# An antibody Fv against a BrnT family toxin

The surface this antibody covered, on a BrnT family toxin from Caulobacterales, was a stretch of β-sheet with its neighbouring loops and helices. The strands offered aromatic and aliphatic side chains, while the loops were rich in charged ones. All structures and binding outcomes described here were computed, and none was measured.

Target sequence: MKVGFDPGKDASNRAKHGLSLADADLGDWKAAFIALDDRRDYGEFRWYAYLPIDGRVHVAIYTERGDVTWMISLRRANAREVRKYDELRRR

Starting Fv: VH: EVQLVESGGGLVQPGGSLRLSCAASGFTFGSSEMHWVRQAPGKGLEWVAYINVFFGITYYADSVKGRFTISADTSKNTAYLQMNSLRAEDTAVYYCARDIPYKRGKDFGMDYWGQGTLVTVSS VL: DIQMTQSPSSLSASVGDRVTITCRASQSTEIVLAWYQQKPGKAPKLLIYSTKKLASGVPSRFSGSRSGTDFTLTISSLQPEDFATYYCQQSSGSFTYTFGQGTKVEIK

Predicted structure:
Amino acid sequence: MKVGFDPGKDASNRAKHGLSLADADLGDWKAAFIALDDRRDYGEFRWYAYLPIDGRVHVAIYTERGDVTWMISLRRANAREVRKYDELRRR
Amino acid sequence: EVQLVESGGGLVQPGGSLRLSCAASGFTFGSSEMHWVRQAPGKGLEWVAYINVFFGITYYADSVKGRFTISADTSKNTAYLQMNSLRAEDTAVYYCARDIPYKRGKDFGMDYWGQGTLVTVSS
Amino acid sequence: DIQMTQSPSSLSASVGDRVTITCRASQSTEIVLAWYQQKPGKAPKLLIYSTKKLASGVPSRFSGSRSGTDFTLTISSLQPEDFATYYCQQSSGSFTYTFGQGTKVEIK
Repeated sequence: MKVGFDPGKDASNRAKHGLSLADADLGDWKAAFIALDDRRDYGEFRWYAYLPIDGRVHVAIYTERGDVTWMISLRRANAREVRKYDELRRR
Repeated sequence: EVQLVESGGGLVQPGGSLRLSCAASGFTFGSSEMHWVRQAPGKGLEWVAYINVFFGITYYADSVKGRFTISADTSKNTAYLQMNSLRAEDTAVYYCARDIPYKRGKDFGMDYWGQGTLVTVSS
Repeated sequence: DIQMTQSPSSLSASVGDRVTITCRASQSTEIVLAWYQQKPGKAPKLLIYSTKKLASGVPSRFSGSRSGTDFTLTISSLQPEDFATYYCQQSSGSFTYTFGQGTKVEIK
């Protein structure tokens, strides 16, 4: 997949969460759970995903720009989010 | 193969309630997005409700807000539409439909539909 | 809500004709469209998803396009099985999935 991001957002994400936005490219998107991010009207589609990376669930916020997955933030999921992910993955 | 089977339609008086079911098979229901769409006799299609099954996020048409509730039970692979305070103008065939799966962005379309179930609201 | 104004409401055409159906969005927000075909007594069938992508099993004579707030379904050479009613449906960041009013395509 093709991943893009703003370098300033990447620096901020690394400072806040210890992760590069580029790490989303390592994610298992076939196993991701995704919804439209409806917290405000951004004037564009924004997406919210529970995304496994190296067997650990993460929370990704992103948009699409052409064929590029444009990353906005990436963090490790908390215990409650991991539990919800695991529960629904099991069926 | 993907199948969606609606049930629960019937005749009900105004002010009454009815619960529709949409039994799903042939795909991963827990990560799906589902819709209800209705069609009054001789009329066009009207979107009613949406659910993202994993997140439990729901949206409703203004015509049904506060009266209808969409929900899902992943243990039964079934979506529901609880219809309360029914009115004559709610008379329609109700379809459930799946939004296309495996999207990471703005892809959209309802690729599988059930056969529909008739709801008649009449005095 | 974003309103989709579909036109025409009906049309008459002959086999082999080029048919064009338009849906106009009430706002210029980012919008994605689907197109459906419905025959009497049947559930709708997806033709075009994501504005211009052809659904599986749909003949290539169907195509979707966009110019500004105008979205178009084109049938390049109408076939006997294409006499049906056609609907557009929008998805947008406004969190609604509104249908157009429909276009009935009838034999001339």

Numbering runs sequentially along each chain, without an antibody numbering scheme. Binder residues are marked VH or VL, and unmarked residues belong to the toxin. Each trial made one substitution in the template, meaning the best design up to that point.

## The tip of CDR-H2

In the first trial, the VH F54M variant was judged likely to bind the toxin less avidly than the template, here the starting Fv. Methionine replaced a rigid aromatic ring with a flexible hydrophobic chain. Neither design could be placed reliably on the toxin, so no contact could account for the loss.

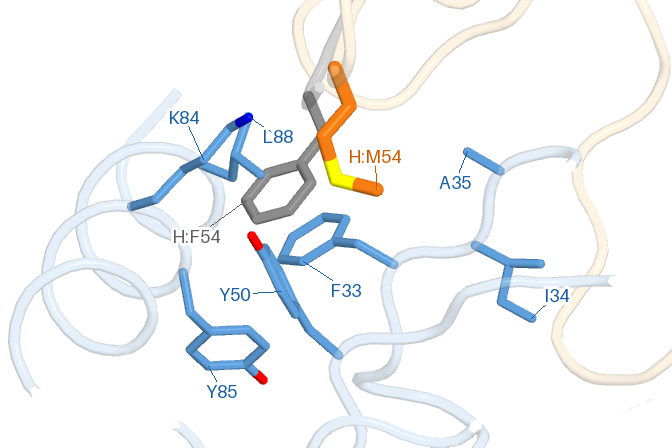
VH F54M, with the old side chain in gray, the new one in orange and toxin residues, including Phe33, Tyr50 and Lys84, in blue. Throughout, dashed lines are the polar contacts of just the one model drawn; a bond that most other predictions lack is treated as absent in the text.

According to the prediction, the VH F54L variant bound worse than the template. Leucine kept the position hydrophobic but was branched and smaller. Again there was no dependable pose to interpret.

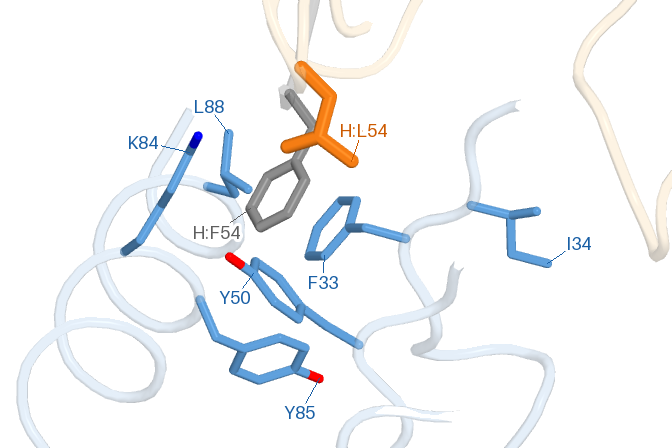
VH F54L beside toxin Phe33, Ile34, Tyr50 and Leu88.

Introducing VH F54Y was predicted to lower binding. Tyrosine kept the ring and added only a hydroxyl, and the pose remained uncertain. Taken together, the three substitutions suggested a preference for a plain, nonpolar aromatic ring, and VH Phe54 stayed.

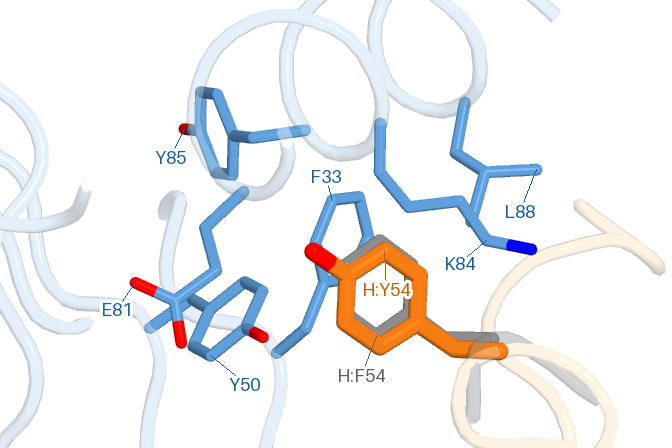
VH F54Y with toxin Tyr50, Glu81, Lys84 and Tyr85.

## CDR-H3 and CDR-L3

Swapping in VH G105L was expected to leave the Fv about as good a binder as before. Whereas the glycine design had no settled pose, VH Leu105 in CDR-H3 lay against Glu64 and Asp67. Acidic residues are poor partners for a hydrocarbon side chain, which may be why the contact brought no clear benefit. The template was unchanged.

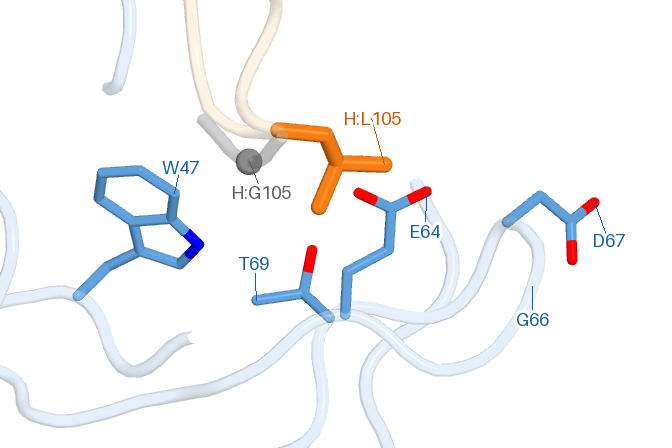
VH G105L with toxin Trp47, Glu64 and Asp67.

The VH K106P variant was predicted to bind less avidly than the template. Proline removed a positive charge and a backbone NH from CDR-H3 while restricting its conformation. With neither design reliably docked, these effects could not be separated, and the lysine was retained.

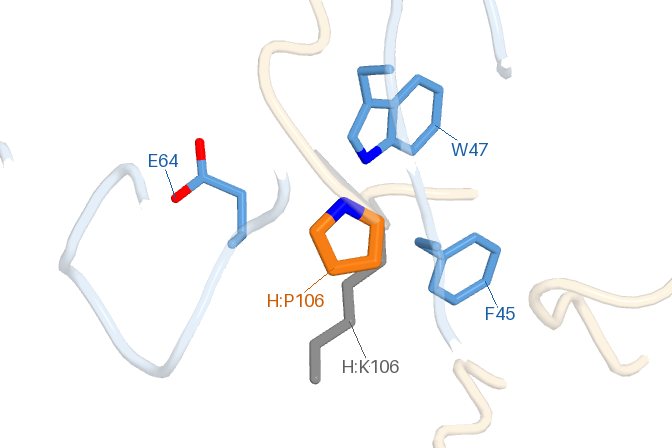
VH K106P near toxin Phe45, Trp47 and Glu64.

By the prediction, the VL G93P variant bound better than the template. The glycine design had offered no trustworthy contacts, but VL Pro93 in CDR-L3 rested on Glu44 and Phe45 in a toxin loop. Proline may have helped both by stiffening CDR-L3 and by presenting a small nonpolar ring, which generally packs well on aromatics. This variant became the template.

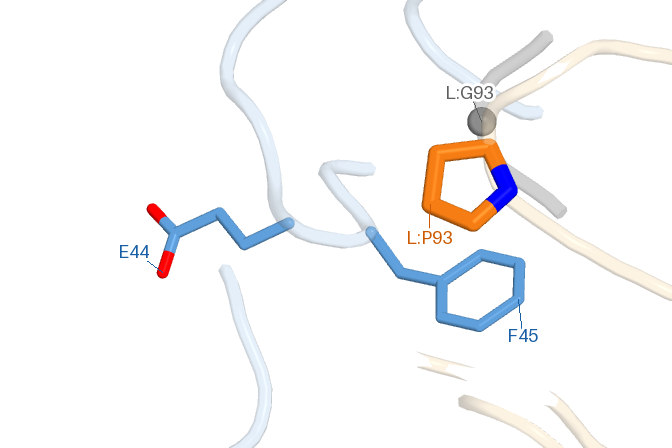
VL G93P with toxin Glu44 and Phe45.

## The flank of CDR-H2

Introducing VH I57N was predicted to raise binding by a large margin. VH Ile57 had only grazed Ala35, Leu36, Asp38 and Tyr48, whereas VH Asn57 formed a hydrogen bond to Asp38. The likely explanation was that a poorly packed hydrophobic group beside a carboxylate had given way to an amide able to donate to it. The substitution joined VL G93P in the template.

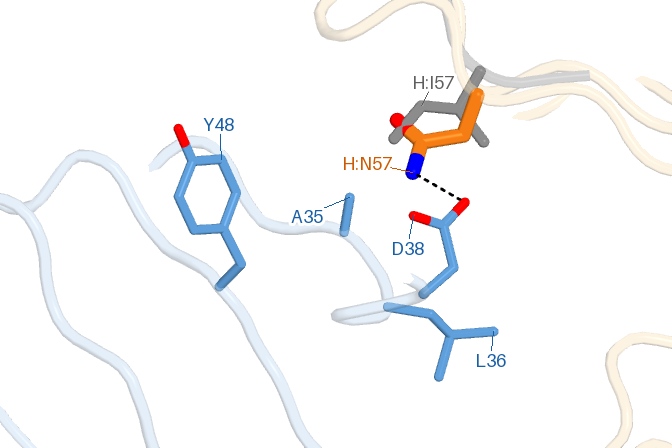
VH I57N among toxin Ala35, Leu36, Asp38 and Tyr48.

## Around the toxin's Phe45 and Phe33

Swapping in VH K106V was expected to make the Fv a weaker binder. VH Lys106 had leaned on Phe45, and the valine touched both Phe45 and Trp47. Elsewhere, VH Asn52 traded its hydrogen bond to the Ile34 backbone for one to the Leu36 backbone and also engaged Asp38, while VH Ser31 and VH Phe54 both left Phe33. Those losses, or the removal of a positive charge near acidic toxin residues, may have outweighed the gains. The lysine stayed.

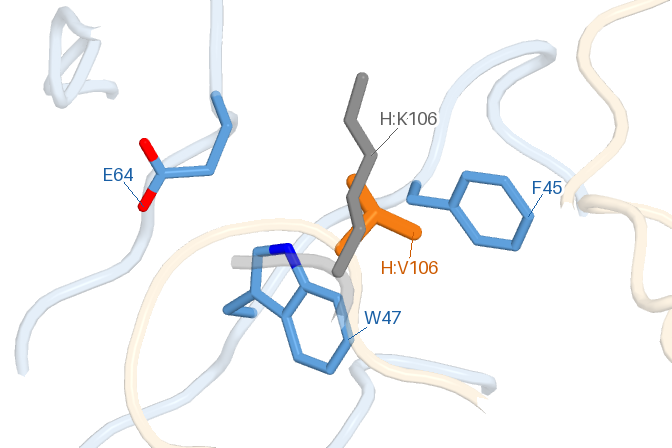
VH K106V with toxin Phe45, Trp47 and Glu64.

The VH S31Q variant was computed to bind less avidly than the template. In CDR-H1, VH Ser31 had sat against Phe33, and glutamine kept that contact while adding a hydrogen bond to the Ala32 backbone. The contacts did not explain the decline, although ordering and desolvating a long polar side chain can cost more than a hydrogen bond repays. The substitution was dropped.

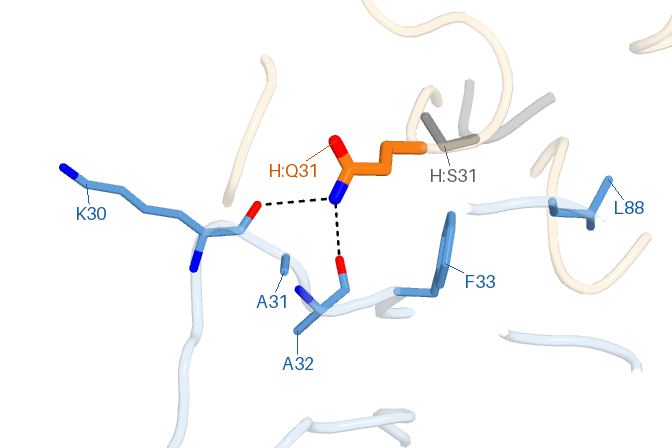
VH S31Q with toxin Ala32, Phe33 and Leu88.

According to the prediction, the VL P93F variant bound worse than the template. In the template, VL Pro93 covered Gly43, Glu44 and Phe45, and phenylalanine met the same residues. A larger ring thus found no new partner, suggesting that proline's compact shape or backbone restraint was what mattered. Proline was kept.

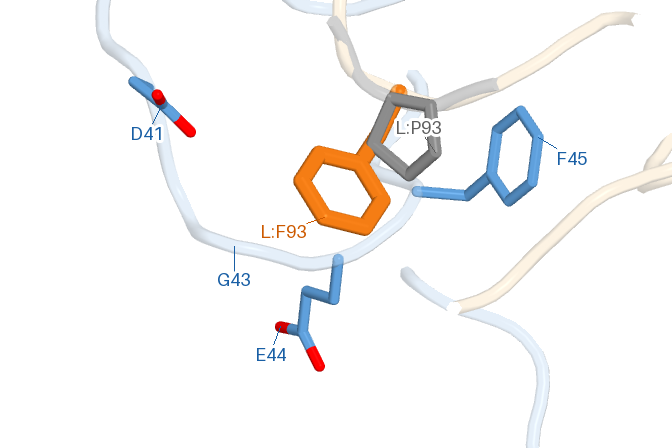
VL P93F beside toxin Gly43, Glu44 and Phe45.

Introducing VH S31I raised the predicted binding. Serine had reached only Phe33, but VH Ile31 nestled among Phe33, Ile34, Ala35 and Leu88, a nonpolar patch spanning strand and helix that plausibly suited a branched hydrocarbon.

The surroundings adjusted as well. VH Thr28 gained packing on Leu88 and a hydrogen bond to the Arg91 backbone, and VH Asn52 switched its backbone partner from Ile34 to Leu36. VH Phe54 gave up its contact with Phe33 and its main-chain hydrogen bond to Lys84. The variant was carried forward as the template.

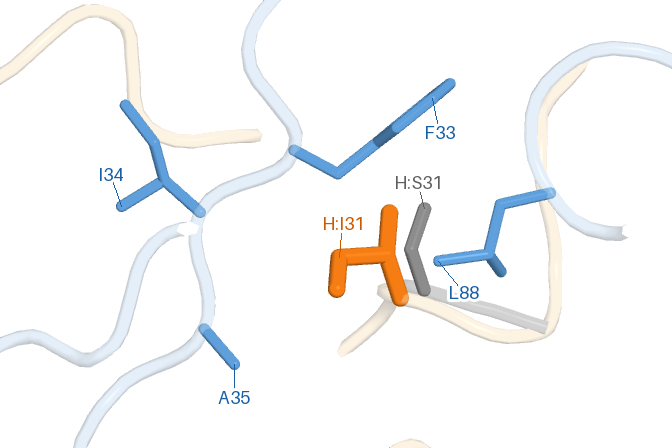
VH S31I, with the old binder laid onto the new pose, beside toxin Phe33, Ile34, Ala35 and Leu88.

## The sheet face and its margins

Swapping in VH Y102W was predicted to leave the Fv a far weaker binder. VH Tyr102 in CDR-H3 had lain across Ile34, Ala35, Leu36 and Trp47, while tryptophan held no consistent contact with the toxin. Main-chain hydrogen bonds from VH Arg104 to Tyr62 and from VH Ser75 to Arg91 also disappeared. The indole was probably too bulky for the space that tyrosine filled, and the template stood.

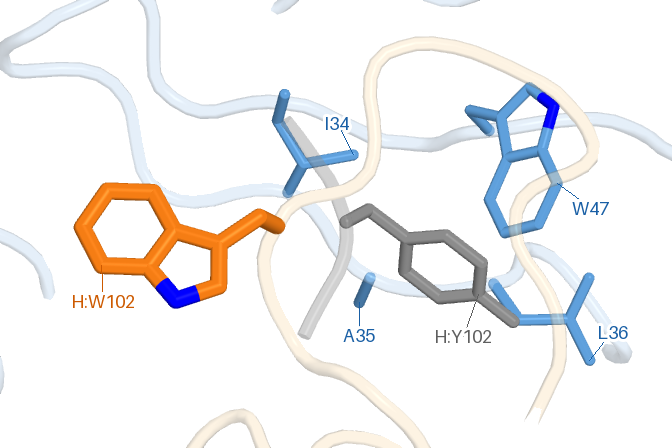
VH Y102W with toxin Ile34, Ala35, Leu36 and Trp47.

The VL S92T variant was expected to bind about as well as the template. Serine and threonine alike only brushed Phe45, so the extra methyl group apparently had little to do. VL Ser94 gained a hydrogen bond to Asp41 and VL Phe95 packed against the same residue, while VH Ser75 lost its bond to Arg91. These changes may have cancelled out, and the serine remained.

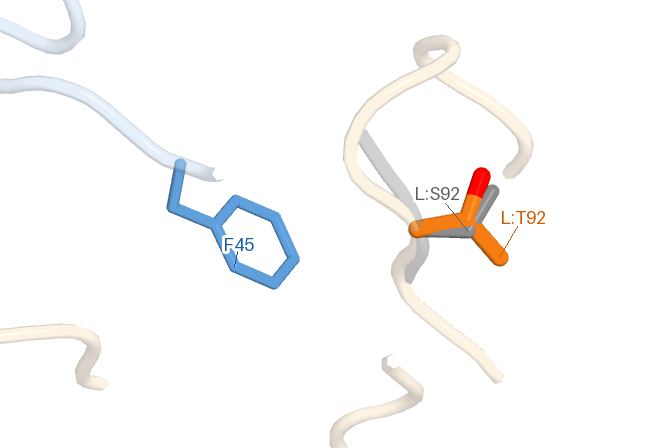
VL S92T next to toxin Phe45.

In the prediction, the VH R104Y variant bound worse than the template. VH Arg104 had stretched along Met1, Trp29 and Thr69, hydrogen-bonding to Thr69 through its side chain and to Tyr62 through its backbone. Tyrosine lost all of this and merely skimmed Lys30, and the bond from VH Ser75 to Arg91 went too. A rigid ring apparently could not reproduce arginine's flexible reach and polar tip, so arginine was retained.

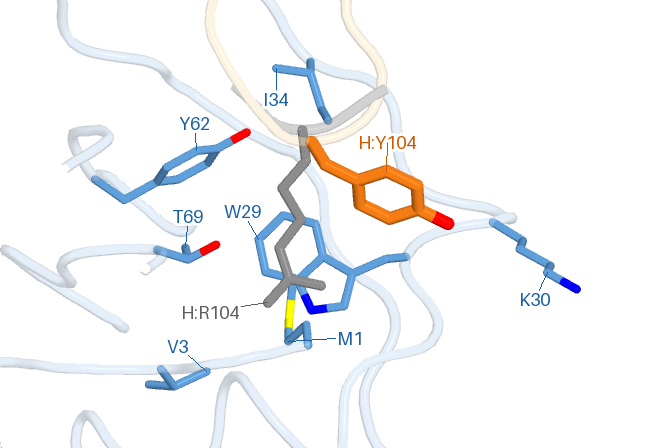
VH R104Y with toxin Met1, Trp29, Lys30, Tyr62 and Thr69.

Introducing VH I31P was predicted to lower binding sharply. Of the patch that isoleucine had covered, proline kept only Phe33, and the Fv shifted on the toxin. VH Thr28 lost its hold on Leu88 and Arg91. VH Asn52 moved its hydrogen bond from the Leu36 backbone back to that of Ile34 and touched Ala35, and VH Phe54 returned to Phe33. Proline was probably too short to span the patch and may also have distorted CDR-H1. Isoleucine stayed.

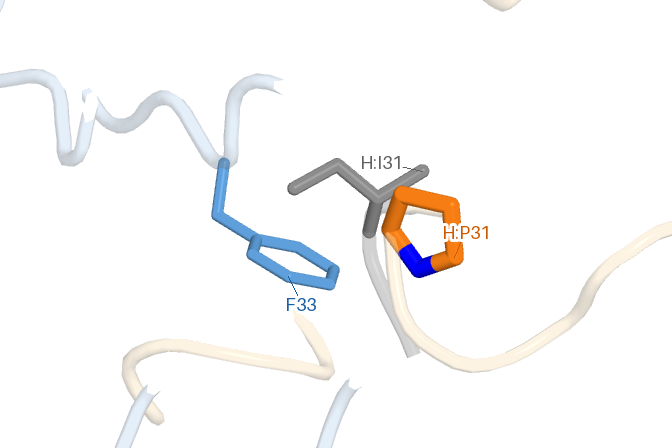
VH I31P, with the old binder laid onto the new pose, beside toxin Phe33.

## The interface as a whole

The best design combined VH S31I/I57N with VL G93P. It was predicted to bind far better than the starting Fv, and its interface was modelled with confidence.

Final Fv: VH: EVQLVESGGGLVQPGGSLRLSCAASGFTFGISEMHWVRQAPGKGLEWVAYINVFFGNTYYADSVKGRFTISADTSKNTAYLQMNSLRAEDTAVYYCARDIPYKRGKDFGMDYWGQGTLVTVSS VL: DIQMTQSPSSLSASVGDRVTITCRASQSTEIVLAWYQQKPGKAPKLLIYSTKKLASGVPSRFSGSRSGTDFTLTISSLQPEDFATYYCQQSSPSFTYTFGQGTKVEIK

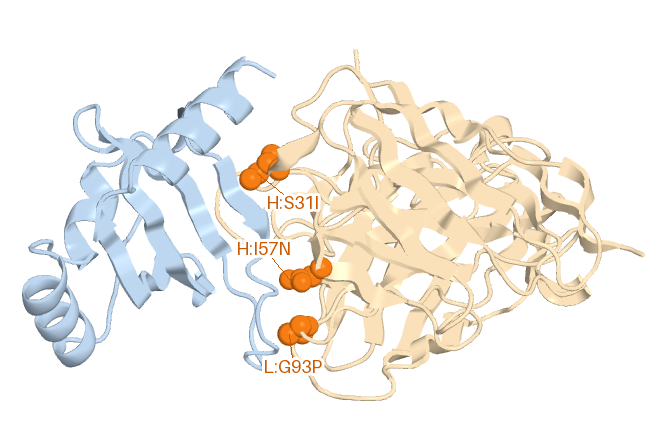
The whole final complex, with the toxin in pale blue, the Fv in pale orange and the side chains that differ from the start as orange spheres.

On the toxin's nonpolar surface, the predictions favored closely fitted side chains: a branched aliphatic one at VH 31 for the patch from Phe33 to Ala35 and Leu88, and tyrosine at VH 102 against Leu36 and Trp47. Phenylalanine was preferred at VH 54, which finally lay on Ala35, Tyr48, Tyr50 and Lys84, although its alternatives were tried only in the starting Fv.

Around that core, they favored a small hydrogen-bonding amide at VH 57 for Asp38, a residue also held by VH Asn52 and VH Tyr59. Proline at VL 93 suited the loop from Gly43 to Phe45. Long, basic side chains did best among those tried at VH 104, reaching Trp29 and Thr69, and at VH 106, lying on Phe45 and Trp47.

The predictions argued against larger rings at VH 102 or VL 93, glutamine or proline at VH 31, tyrosine at VH 104, and proline or valine at VH 106. An added contact was not enough by itself, and the predicted gains came where a side chain's shape and polarity appeared to match the toxin surface beneath it.